Engineer: The target is a glutaredoxin family protein from Bacillus: MNKQITLYGHNGCSFCVKAKKWFEENRIDYINKDVTDEHARKEFEAYNADGIPLFVIKDNDKQTEEKIIGFTTTKLVEALSK

The starting binder is an antibody Fv: VH: QVQLQESGPGLVKPSETLSLTCTVSGFSLSSYILHWVRQAPGKGLEWLGVILPGGLTLYNTPFTSRLTISVDTSKNQFSLKLSSVTAADTAVYYCARGEDPDRYHWGQGTLVTVSS VL: EIVLTQSPDFQSVTPKEKVTITCRASQSVDDGLHWYQQKPDQSPKLLIKHASTLVSGIPSRFSGSGSGTDFTLTINSLEAEDAATYYCQQIFISPYTFGQGTKLEIK

Where do they meet?

Analyst: With each chain numbered sequentially, the heavy-chain loops cover target loop residues H10, G12, V35, T36 and G51, plus helical R41, F44 and E45. The light-chain loops meet target F15 and K18 on another helix, along with D50, G51, I69 and F71. All structures and binding effects here are computed, and none has been tested experimentally.

Engineer: Briefly: light-chain S94T and binding?

Analyst: Impairs it severely, by prediction. Light-chain S94, in CDR-L3, hydrogen-bonds to the backbone of target D50. Threonine keeps a hydroxyl, but its extra methyl may crowd that bond. The variant cannot be placed reliably on the target, so this remains an inference.

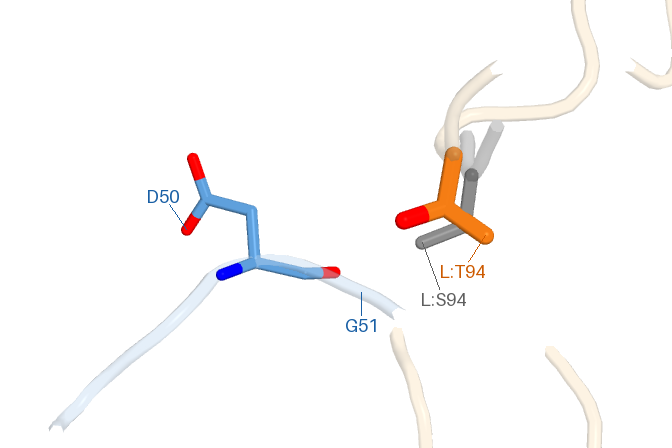
Light-chain S94T is overlaid on the earlier pose near target D50 and G51, with the old side chain gray, the new one orange and target residues blue. In every panel, a dashed line is a polar contact in that particular model; the text goes by what most predictions agree on, which may be fewer bonds.

Engineer: Is binding impaired by heavy-chain L52I?

Analyst: Not at all; predicted binding is enhanced, and this becomes the baseline. Both side chains rest against target H10 from CDR-H2, while neighboring heavy-chain P53 loses its packing against target T36. Isoleucine's shape may fit better, but the contacts don't explain the gain.

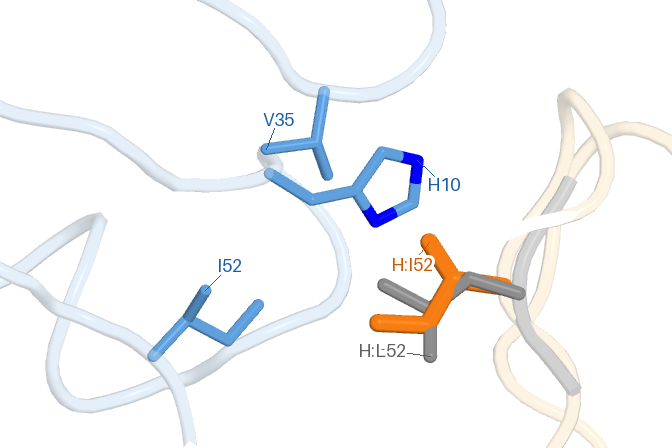
Heavy-chain L52I is shown with target H10, V35 and I52.

Engineer: Suppose I introduce light-chain F92N. What happens to binding?

Analyst: Predicted binding decreases sharply. In the baseline, this CDR-L3 ring lies against target F15, G70 and F71. With asparagine, no dependable bound arrangement emerges. A small polar amide is probably a poor substitute for a broad ring on that aromatic patch.

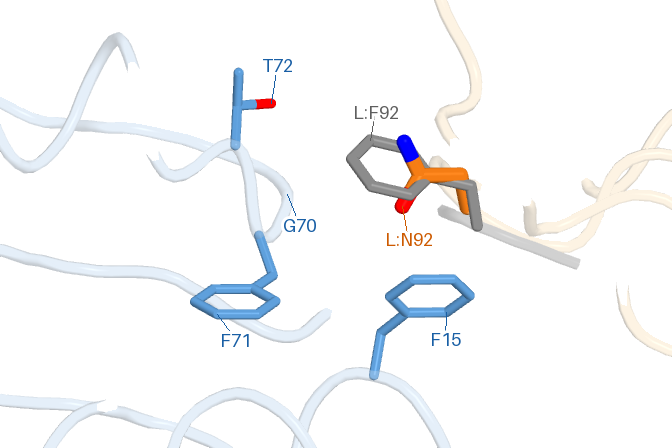
Light-chain F92N is overlaid on the earlier pose beside target F15, G70, F71 and T72.

Engineer: Heavy-chain L56K and binding?

Analyst: Impairs it greatly in the model, leaving the binder's placement uncertain. The CDR-H2 leucine nestles among target V35, R41, F44 and E45. Lysine could in principle pair with target E45, but it likely brings charge onto a hydrophobic surface and close to positive target R41.

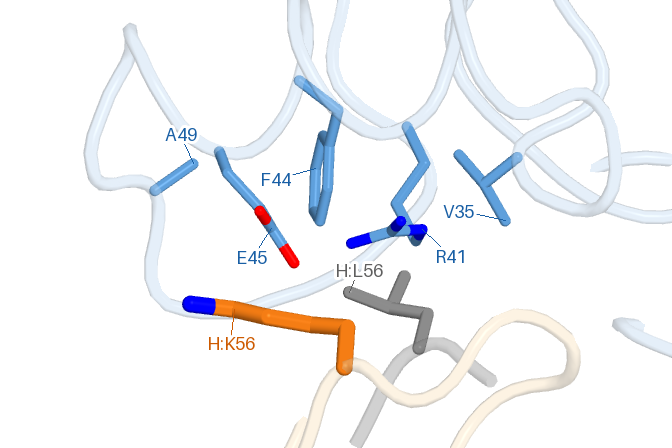
Heavy-chain L56K is shown with target V35, R41, F44, E45 and A49.

Engineer: Is binding impaired by heavy-chain I52N?

Analyst: Yes, it is predicted to be badly impaired. Isoleucine presses against target H10, whereas asparagine yields no trustworthy complex. Since leucine also makes that contact, the position seems to need a nonpolar side chain against the histidine ring.

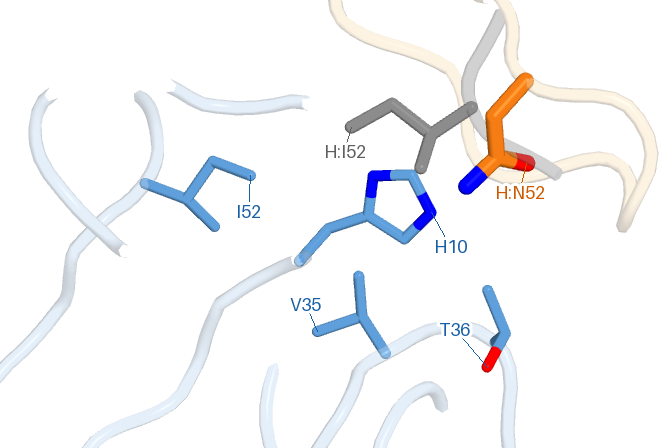
Heavy-chain I52N is overlaid on the earlier pose near target H10, V35, T36 and I52.

Engineer: If I introduce heavy-chain I33D, what happens?

Analyst: Predicted binding increases greatly, and the edit joins heavy-chain L52I in the baseline. In CDR-H1, isoleucine sits against target G12; aspartate instead hydrogen-bonds to target H10. Giving the histidine a polar partner plausibly explains the gain, even though heavy-chain P53 loses its packing against that same residue.

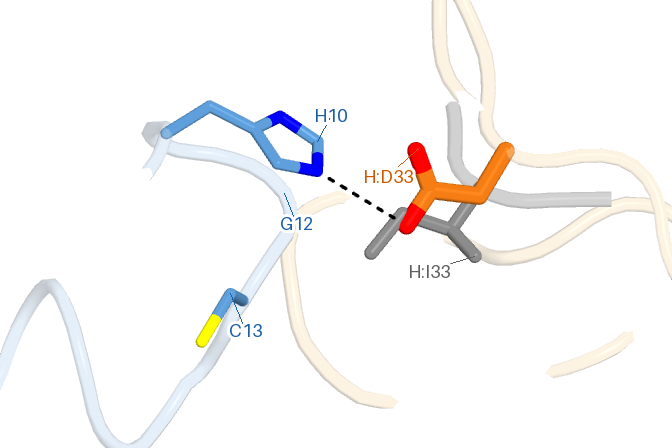
Heavy-chain I33D is shown with target H10, G12 and C13.

Engineer: Briefly: light-chain G32R and binding?

Analyst: Impairs it heavily, as modeled. This CDR-L1 glycine only grazes target F15, and the arginine variant has no reliable placement. There may be no room for a long, charged side chain, so even a residue with little contact can be hard to replace.

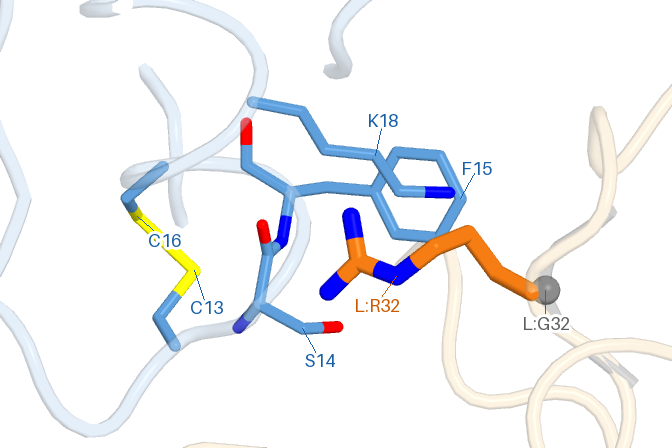
Light-chain G32R is overlaid on the earlier pose beside target C13, S14, F15, C16 and K18.

Engineer: Is binding impaired by light-chain F92R?

Analyst: Yes, strongly, according to the prediction. Arginine still lies against target F15, but gives up the ring's contacts with target G70 and F71 and puts positive charge near target K75. Repulsion may contribute, though losing the aromatic ring would account for both this result and the asparagine one.

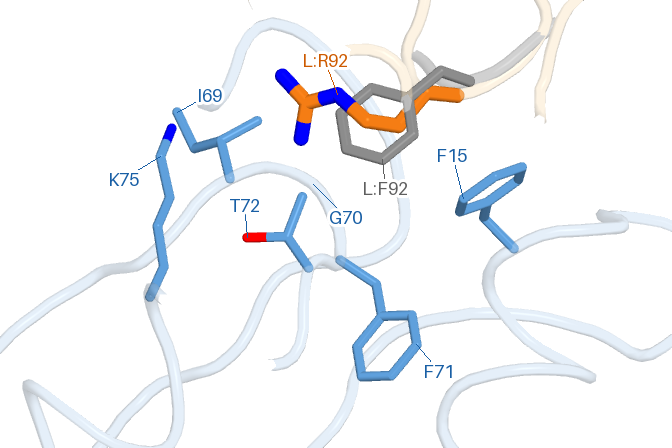
Light-chain F92R is shown with target F15, I69, G70, F71, T72 and K75.

Engineer: Say I introduce heavy-chain L58K. What happens to binding?

Analyst: Computed binding decreases steeply. The CDR-H2 leucine covers target F44 and G51, while lysine hydrogen-bonds to the backbone of target A49 and D50. Those bonds apparently fail to repay the lost hydrophobic packing and the cost of stripping water from a charge.

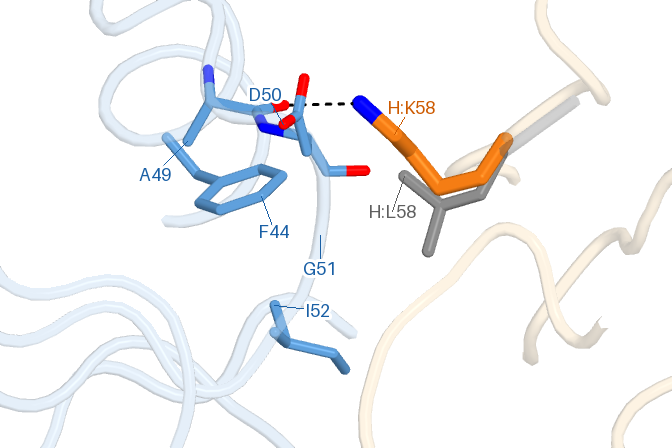
Heavy-chain L58K is shown with target F44, A49, D50, G51 and I52.

Engineer: Heavy-chain P53L and binding?

Analyst: Impairs it greatly, by prediction. In the baseline, this proline just brushes target H10, V35 and T36, and leucine makes firmer contact with T36. The contacts therefore don't explain the loss; proline's rigid ring may help hold CDR-H2 in shape.

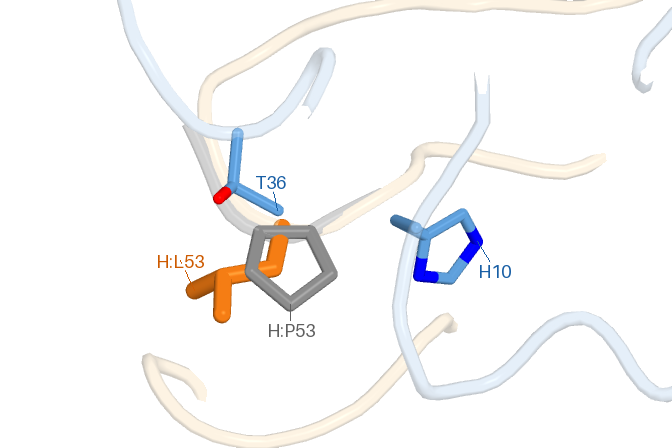
Heavy-chain P53L is shown with target H10 and T36.

Engineer: Is binding impaired by heavy-chain G55Y?

Analyst: Yes, the predicted loss is large. Glycine and tyrosine alike make only glancing contact with target R41, so the interface offers no clear cause. The CDR-H2 turn may require backbone angles that glycine adopts easily and tyrosine resists.

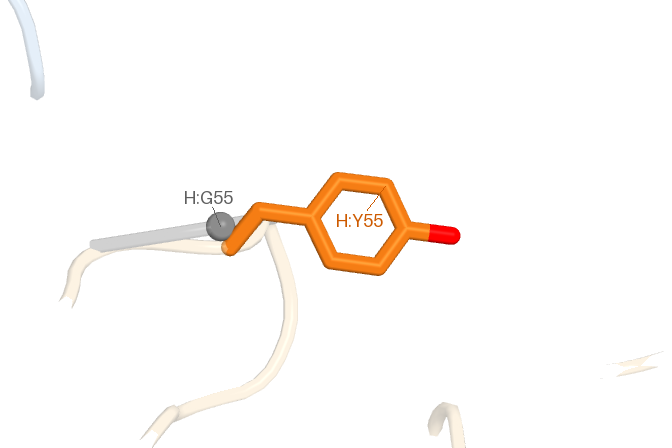
Heavy-chain G55Y is shown, with no target residue close enough to draw.

Engineer: What happens if I introduce heavy-chain E99D?

Analyst: Predicted binding stays about the same, and the baseline keeps glutamate. This CDR-H3 residue only skims target G12, and the shorter aspartate has no consistent target contact. With the charge preserved, there seems little to lose.

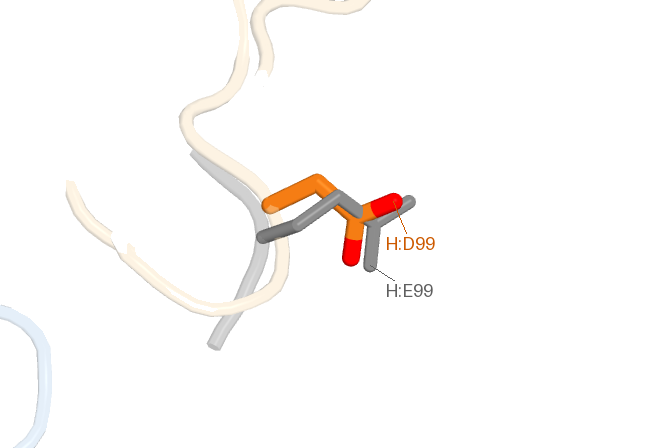
Heavy-chain E99D is shown, with no target residue near enough to include.

Engineer: Briefly: heavy-chain G54R and binding?

Analyst: Impairs it, in the model. The backbone hydrogen bond from this CDR-H2 position to target R41 survives, and arginine adds packing against target T36. Contacts alone don't account for the decline, but replacing glycine may strain the turn.

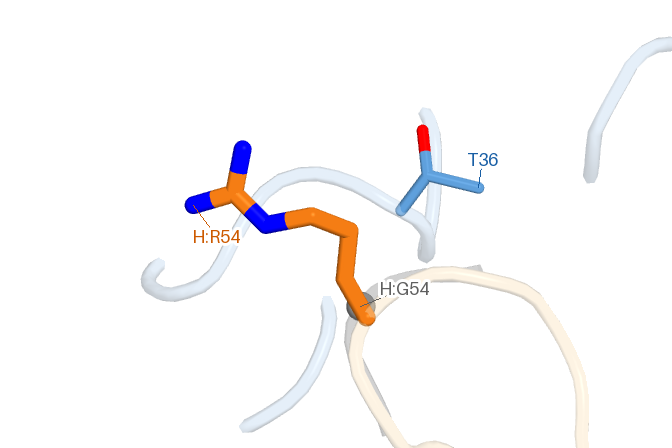
Heavy-chain G54R is shown with target T36.

Engineer: Is binding impaired by light-chain V29F?

Analyst: Yes, it is expected to be far weaker. The CDR-L1 valine scarcely reaches target F15, and phenylalanine makes no lasting target contact. Light-chain F92 gains contact with target T72, but light-chain D30 stops packing against target F15. The bulkier residue may push the loop out of shape.

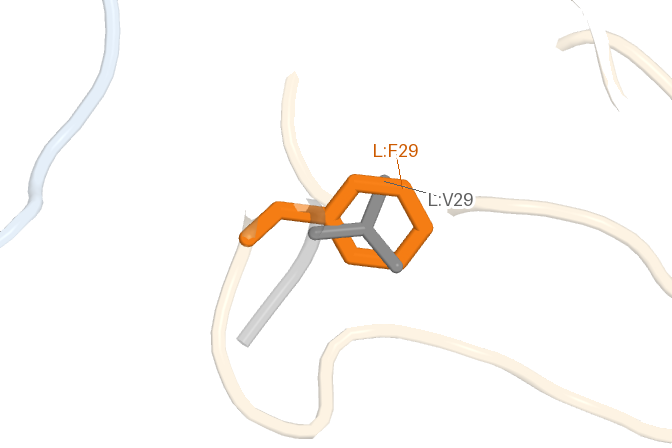
Light-chain V29F is shown, with no target residue close enough to appear.

Engineer: Suppose I introduce heavy-chain L58F. What happens to binding?

Analyst: Predicted binding increases, and the baseline takes this edit. Phenylalanine keeps leucine's contacts with target F44 and G51 and extends to target D50 and I52. Taken with the lysine variant, this suggests that the patch rewards broad nonpolar coverage.

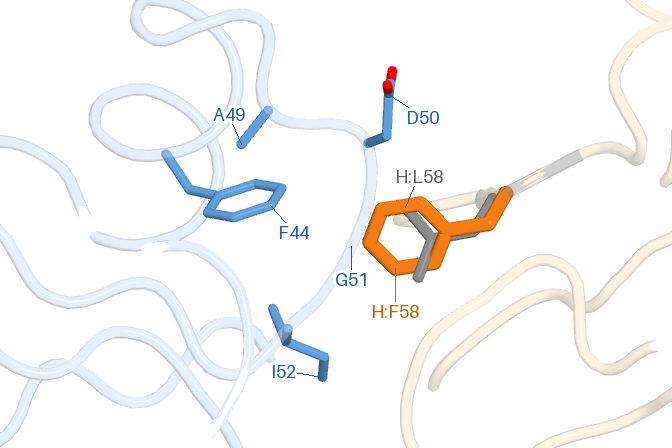
Heavy-chain L58F is shown with target F44, A49, D50, G51 and I52.

Engineer: Light-chain I91N and binding?

Analyst: Impairs it, as computed. The CDR-L3 isoleucine leans on target F15, whereas asparagine only brushes target S14 and F15. Light-chain F92 also loses contact with target G70, and light-chain I93 with target G51 and I52. The isoleucine probably helps seat its neighbors.

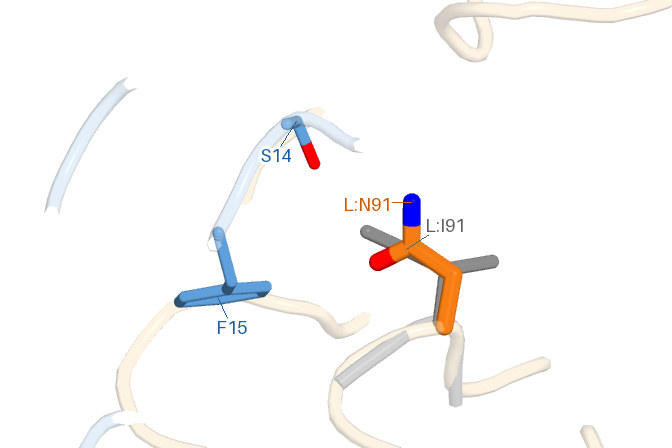
Light-chain I91N is shown with target S14 and F15.

Engineer: Which variant ranks highest overall?

Analyst: The one carrying heavy-chain I33D/L52I/L58F, with the light chain unchanged. Its predicted binding is far better than the starting design's, and its interface is modeled with confidence: VH: QVQLQESGPGLVKPSETLSLTCTVSGFSLSSYDLHWVRQAPGKGLEWLGVIIPGGLTFYNTPFTSRLTISVDTSKNQFSLKLSSVTAADTAVYYCARGEDPDRYHWGQGTLVTVSS VL: EIVLTQSPDFQSVTPKEKVTITCRASQSVDDGLHWYQQKPDQSPKLLIKHASTLVSGIPSRFSGSGSGTDFTLTINSLEAEDAATYYCQQIFISPYTFGQGTKLEIK

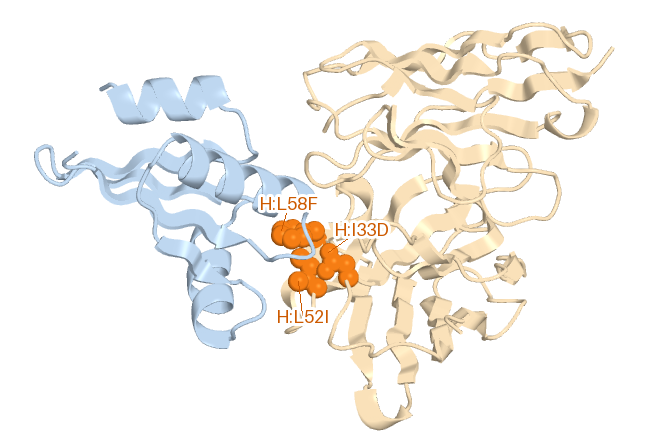
The whole final complex shows the target in pale blue and the binder in pale orange, with the heavy-chain I33D/L52I/L58F side chains as orange spheres.

Engineer: So what does this target want from a binder?

Analyst: The predictions favor giving target H10 both a hydrogen-bond partner, heavy-chain D33, and a nonpolar neighbor, heavy-chain I52. Around target F44 they favor hydrophobic heavy-chain L56 and aromatic F58. Target F15 is best served by hydrophobic light-chain I91 and aromatic F92, while small light-chain S94 suits the backbone of target D50. Light-chain D30 and D31 form salt bridges with target K18, and light-chain I93 covers target G51, I52 and I69, though no variant tests those positions directly.

The predictions disfavor charged or polar replacements at the hydrophobic contacts, even when new hydrogen bonds form. They also favor keeping heavy-chain P53, G54 and G55 and light-chain V29 and G32, where larger side chains probably crowd the site or distort the loops.